Scientist: The target is a bacterial KaiB domain-containing protein.

Target sequence: MSKKPRDKTATYDRALAKADAQVYVLRLCISGMTPRSRAALVNLKKICETYLKGQYQLEVIDLYQQPGLAAKHQILATPTLLKTVPPPLRRLIGDLSDTTGSLRRLGVSVETKAT

Starting nanobody, numbered sequentially along the chain: EVQLVESGGGLVQAGDSLRLSCTASGRTSSIHSVAWFRQAPGKEREFVSVIRLSDGRTDYADSVRGRFSISADSAKNTVYLQMNSLKPEDTAVYYCAVSLIRLGSPSTDAVFFDHWGQGTQVTVSS

The structures and binding changes discussed here are computed predictions rather than experimental observations.

In the first trial, how does S105K affect the bound state?

Colleague: It is predicted to be stabilised. Ser105, in the binder's CDR3 loop, only grazes the target's Gln65, whereas lysine rests against it, probably thanks to its longer reach. This design becomes the template, the best so far, on which further mutations are made.

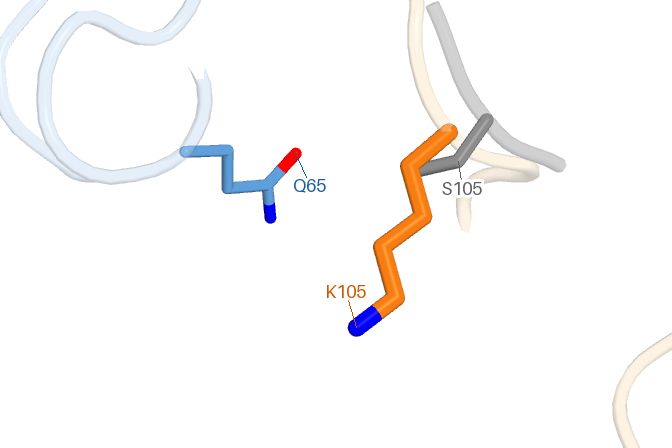
S105K beside the target's Gln65, with the old side chain gray, the new one orange and target residues blue. Only one of the repeated predictions is pictured each time, with dashes for its possible hydrogen bonds; the description keeps to bonds found in a majority of the models.

Scientist: Does R57A reduce affinity for the target?

Colleague: No, predicted affinity holds about steady. Neither arginine nor alanine at this CDR2 position keeps a lasting contact with the target, so the long, charged side chain seems dispensable. The template is unchanged.

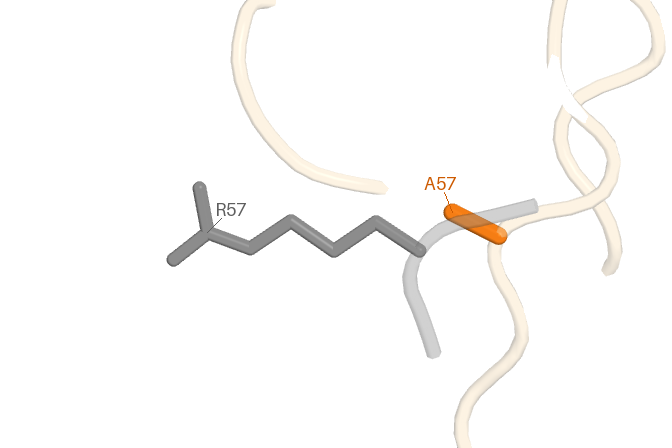
R57A, with no target residue near enough to draw.

Scientist: Is D109G enhancing, neutral or detrimental?

Colleague: Strongly detrimental, by prediction. Asp109 in CDR3 forms a salt bridge with Arg38 on a target helix. Glycine removes the negative charge and can loosen the backbone, and the variant has no reliable docking arrangement. The template keeps aspartate.

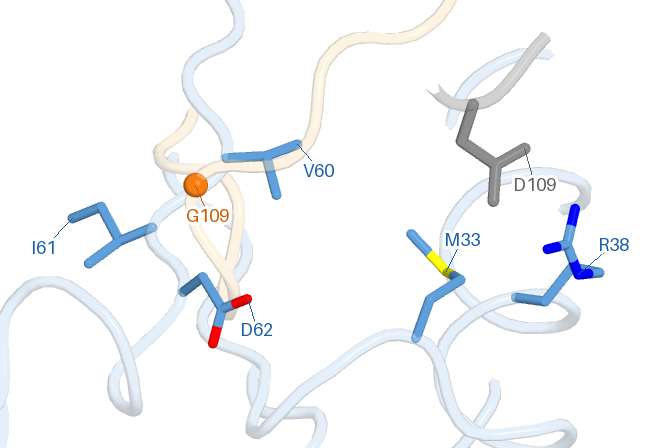
D109G overlaid on the earlier pose, with the target's Met33, Arg38 and Val60.

Scientist: Does D109N+F112L compromise recognition?

Colleague: Yes, predicted recognition suffers badly, and the binder cannot be placed with confidence. Asparagine resembles aspartate but lacks the charge that pairs with the target's Arg38. Leucine shrinks CDR3's Phe112, which lies against the target's hydrophobic Met33, Leu41 and Val60. Either could contribute, and neither is kept.

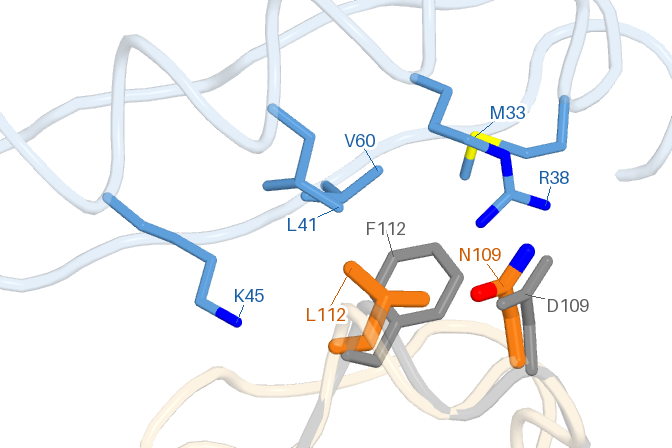
D109N+F112L overlaid on the earlier pose, with the target's Met33, Arg38, Leu41 and Val60.

Scientist: What does K105N+D109A do to the bound state?

Colleague: It is greatly destabilised in the prediction. Asn105 hydrogen-bonds to the target's Gln65, but Ala109 loses the Arg38 salt bridge and finds no other partner. Given the earlier aspartate replacements, I suspect the missing charge. The template stands.

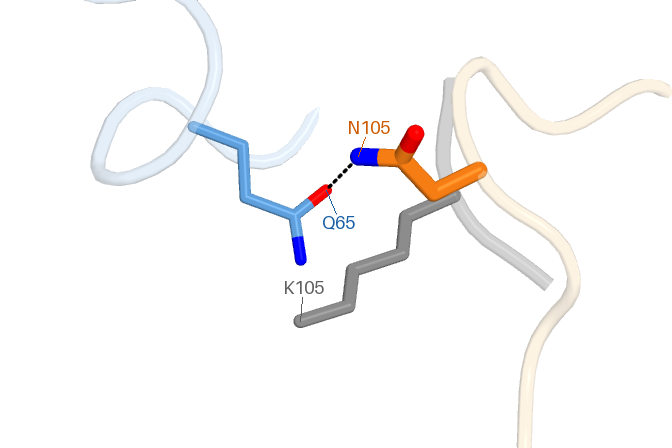
K105N beside the target's Gln65.

Scientist: Does G104A+V111I lower affinity?

Colleague: No, predicted affinity rises. In CDR3, Ile111 retains valine's contacts with the target's Arg38 and Leu41 and the backbone hydrogen bond to Lys45, while also reaching Val42. Ala104 only brushes the target's Gln66, where glycine brushed both it and Val60. Fuller hydrophobic packing or a stiffer loop could explain the gain. Both mutations enter the template.

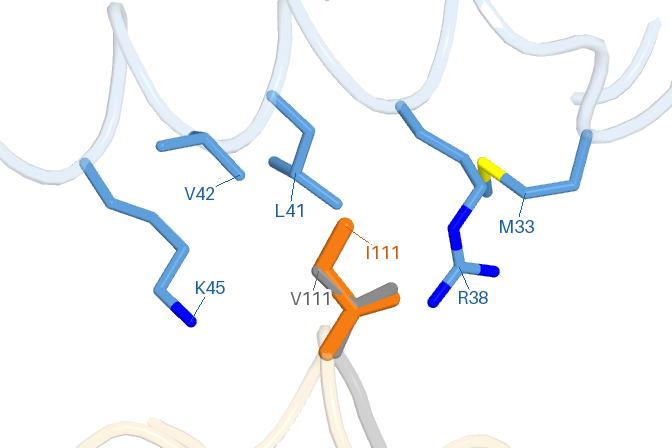
V111I among the target's Met33, Arg38, Leu41, Val42 and Lys45.

Scientist: How would you classify I101M+F112A?

Colleague: As detrimental to predicted affinity. CDR3's Ile101 lies against the target's Lys45, Leu58 and Val60; methionine touches Leu41 and Val60 instead. Ala112 retains only a faint contact with Met33.

The binder shifts, gaining contacts with the target's Asp62, Tyr64 and Arg38. However, its Arg102 loses a backbone hydrogen bond to Leu58, and its Glu1 and Arg27 lose salt bridges to Lys53 and Glu49. Changing both hydrophobic side chains may unseat the loop. The template stays.

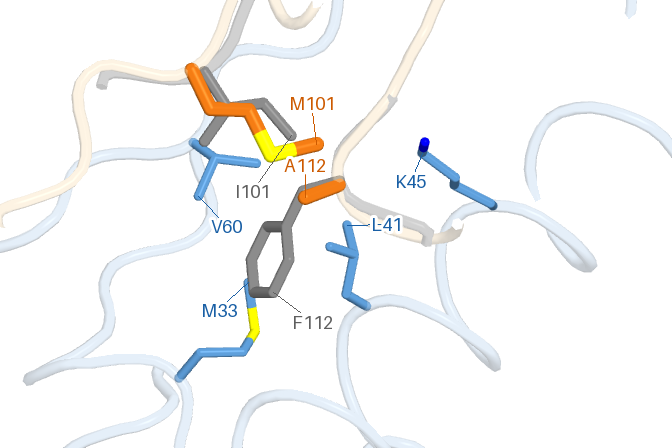
I101M+F112A, with the old binder overlaid on the new pose near the target's Met33, Leu41, Lys45 and Val60.

Scientist: Is recognition compromised by K105S+I111V?

Colleague: Yes, it is predicted to weaken. Ser105 lets go of the target's Gln65, Val111 touches Met33 in place of Val42, and the binder's Glu1 loses its salt bridge to Lys53. Ala104 is still present, so it cannot sustain the gains by itself. Both reversions are dropped.

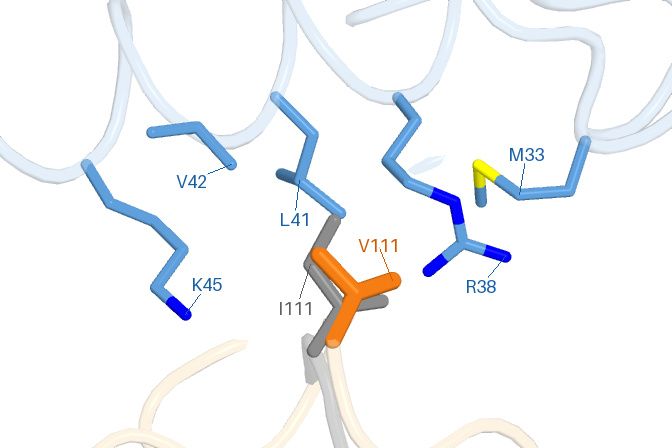
I111V among the target's Met33, Arg38, Leu41, Val42 and Lys45.

Scientist: How does the bound state respond to R52K+R57A?

Colleague: It is predicted to become more stable. Neither CDR2 position has a persistent target contact before or after, and the binder's Lys105 even loses touch with Gln65, so the contacts do not explain this. R57A alone was neutral on an earlier template, which hints at R52K or the combination. Both are carried forward.

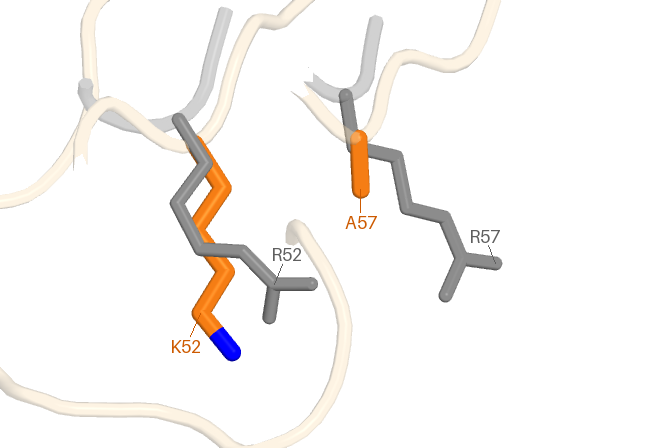
R52K+R57A, with no target residue within drawing range.

Scientist: Does D109T+I111Y cost affinity?

Colleague: Yes, predicted affinity falls sharply. Thr109 gives up the salt bridge to the target's Arg38. Tyr111 hydrogen-bonds to that arginine, but loses the Met33 and Leu41 contacts that isoleucine makes in this template. The new bond apparently cannot compensate for the losses, and the pair is discarded.

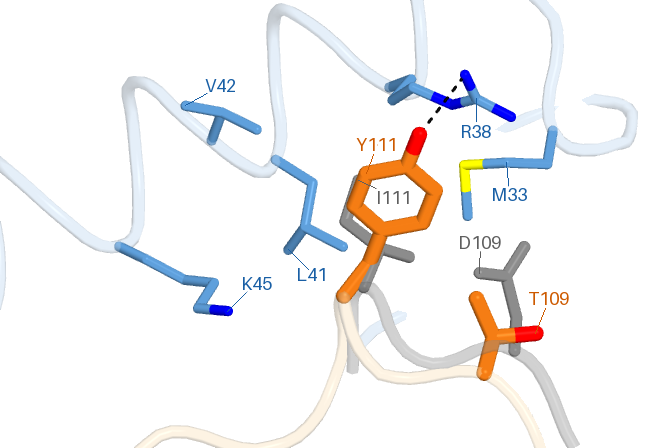
D109T+I111Y near the target's Met33, Arg38, Leu41, Val42 and Lys45.

Scientist: Would you call A104V+I111L enhancing, neutral or detrimental?

Colleague: Roughly neutral in the prediction. Val104 sits more fully against the target's Gln66. Leu111 exchanges Met33 for Val42 while keeping Arg38, Leu41 and the backbone bond to Lys45. A similarly sized aliphatic side chain seems acceptable there, but the template remains as it is.

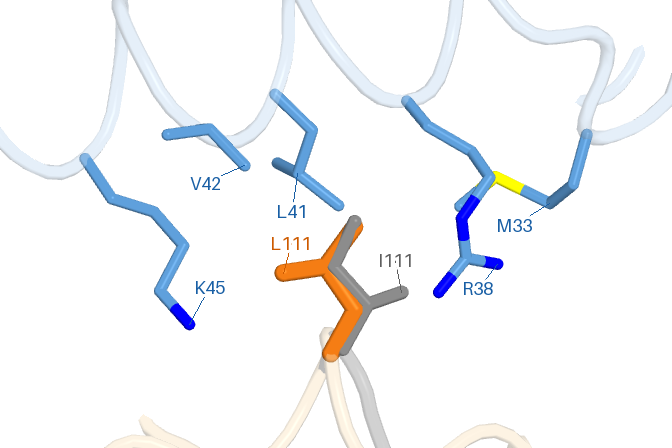
I111L among the target's Met33, Arg38, Leu41, Val42 and Lys45.

Scientist: Does R102F impair recognition?

Colleague: No, predicted recognition is essentially unaffected. This CDR3 residue forms backbone-to-backbone hydrogen bonds with Leu58 and Val60 on a target strand, and leans on Glu59. Phenylalanine preserves all of that, suggesting that the backbone matters more than the charge. The template retains arginine.

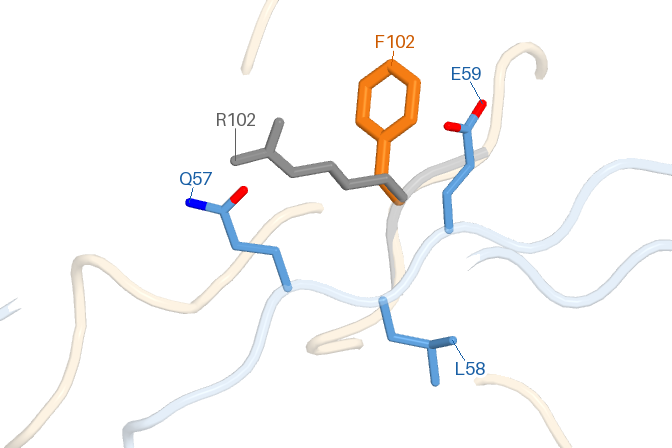
R102F beside the target's Gln57, Leu58 and Glu59.

Scientist: What is the impact of I111Y alone on the bound state?

Colleague: A large predicted destabilisation. Tyrosine keeps the target's Met33 and Arg38 and the backbone bond to Lys45, but loses Leu41. With the binder's Asp109 intact, this isolates the tyrosine, whose bulky ring probably fits poorly against the helix. Isoleucine stays.

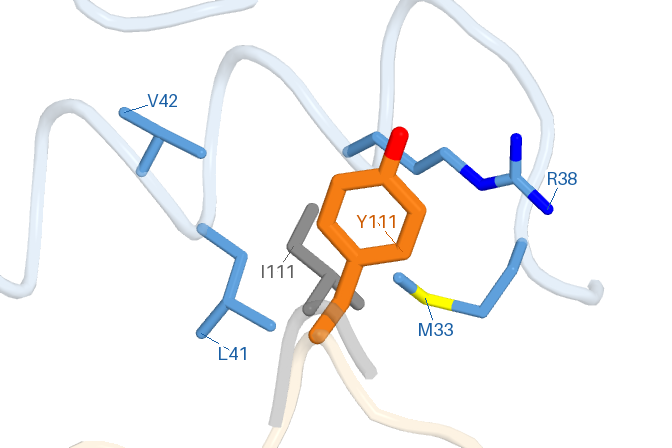
I111Y among the target's Met33, Arg38, Leu41 and Val42.

Scientist: Does F113P reduce affinity?

Colleague: Yes, predicted affinity drops steeply, and no dependable binding arrangement emerges. CDR3's Phe113 only skims the target's Lys45, so direct contact explains little. Proline restricts the backbone and removes its amide hydrogen, which may distort the loop; the lost ring might also have supported it. The template is unchanged.

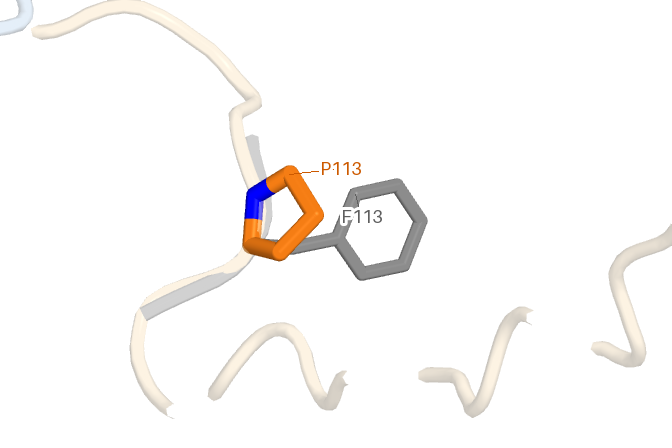
F113P overlaid on the earlier pose, with no target residue near enough to show.

Scientist: Which class does F112V fall into?

Colleague: About neutral for predicted affinity. Valine makes only light contact with the target's Met33, Leu41 and Lys45, and loses Val60. Meanwhile the binder's Ile101 gains contact with Leu41, perhaps compensating. The ring appears replaceable, though the template keeps it.

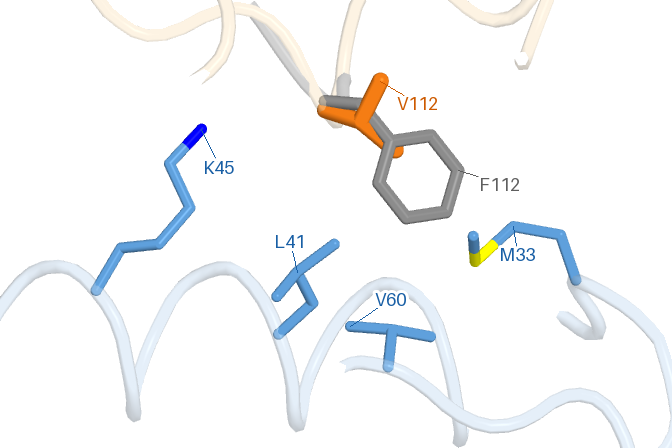
F112V near the target's Met33, Leu41, Lys45 and Val60.

Scientist: Does L103F+F112Y compromise recognition?

Colleague: Yes, predicted recognition declines. In CDR3, Phe103 still meets the target's Val60, and Tyr112 still meets Met33, Leu41 and Val60. Nearby, the binder's Ile101 trades Lys45 for Glu59, its Arg102 picks up Gln57, and its Arg27 approaches the like-charged Lys53. Extra bulk or a hydroxyl in a hydrophobic patch could be responsible, but the mutations cannot be separated. Neither is kept.

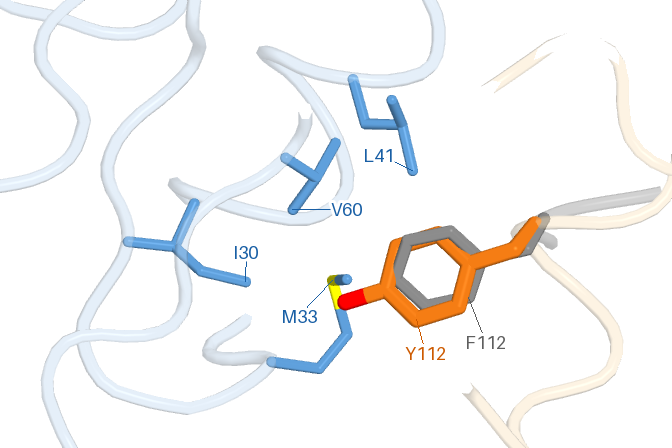
F112Y near the target's Ile30, Met33, Leu41 and Val60.

Scientist: How does I101Y+I111G affect the bound state?

Colleague: It is predicted to be severely destabilised, leaving the binder's placement uncertain. Tyr101 may crowd the space isoleucine fills beside the target's Lys45, Leu58 and Val60, while Gly111 has no side chain to cover Met33, Arg38 and Leu41. Either could be the cause, and the template stands.

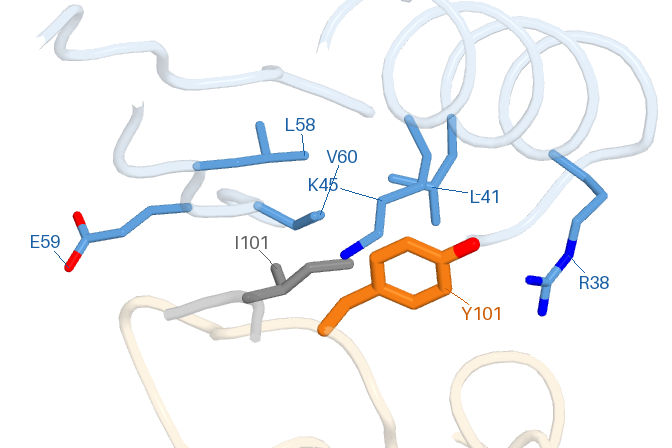
I101Y overlaid on the earlier pose, with the target's Arg38, Leu41, Lys45, Leu58, Glu59 and Val60.

Scientist: Which design is best overall?

Colleague: The template carrying R52K+R57A+G104A+S105K+V111I. Its predicted binding is far better than the starting nanobody's, with a confidently modelled interface.

Final sequence: EVQLVESGGGLVQAGDSLRLSCTASGRTSSIHSVAWFRQAPGKEREFVSVIKLSDGATDYADSVRGRFSISADSAKNTVYLQMNSLKPEDTAVYYCAVSLIRLAKPSTDAIFFDHWGQGTQVTVSS

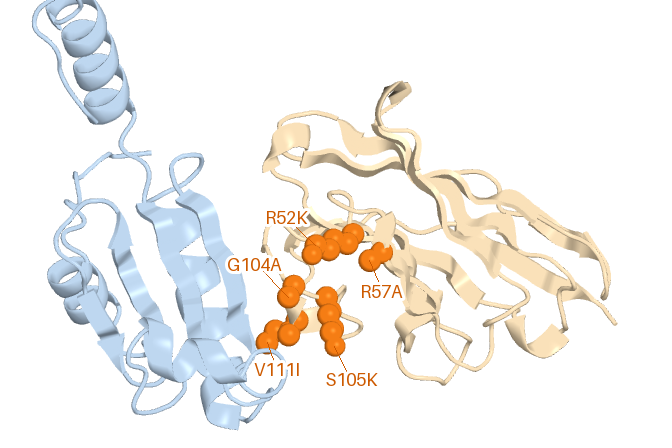
The final complex, with the target pale blue, the binder pale orange and the changed side chains as orange spheres.

Scientist: What does this target want from a binder?

Colleague: The predictions favor a CDR3 that pairs with the target's strand at Leu58 and Val60, covers the hydrophobic patch of Met33, Leu41 and Val60, and offers negative charge to the neighbouring helix.

On the binder, Asp109 facing the target's Arg38 looks central, since every variant lacking it fares far worse. Asp114 and the framework's Glu1 also pair with the target's Lys45 and Lys53, though neither is varied.

Binder position 111 suits a medium aliphatic side chain such as isoleucine or leucine. Ile101 and Leu103 supply further hydrophobic contact, although their replacements appear only in pairs. Position 112 accepts phenylalanine or valine, and position 102 seems to work mainly through its backbone. Lys105 helps when introduced, but its contact with the target's Gln65 does not persist.

The predictions argue against removing the charge at 109, putting tyrosine at 111 or proline at 113, and, less certainly, changing the size of several hydrophobic side chains at once.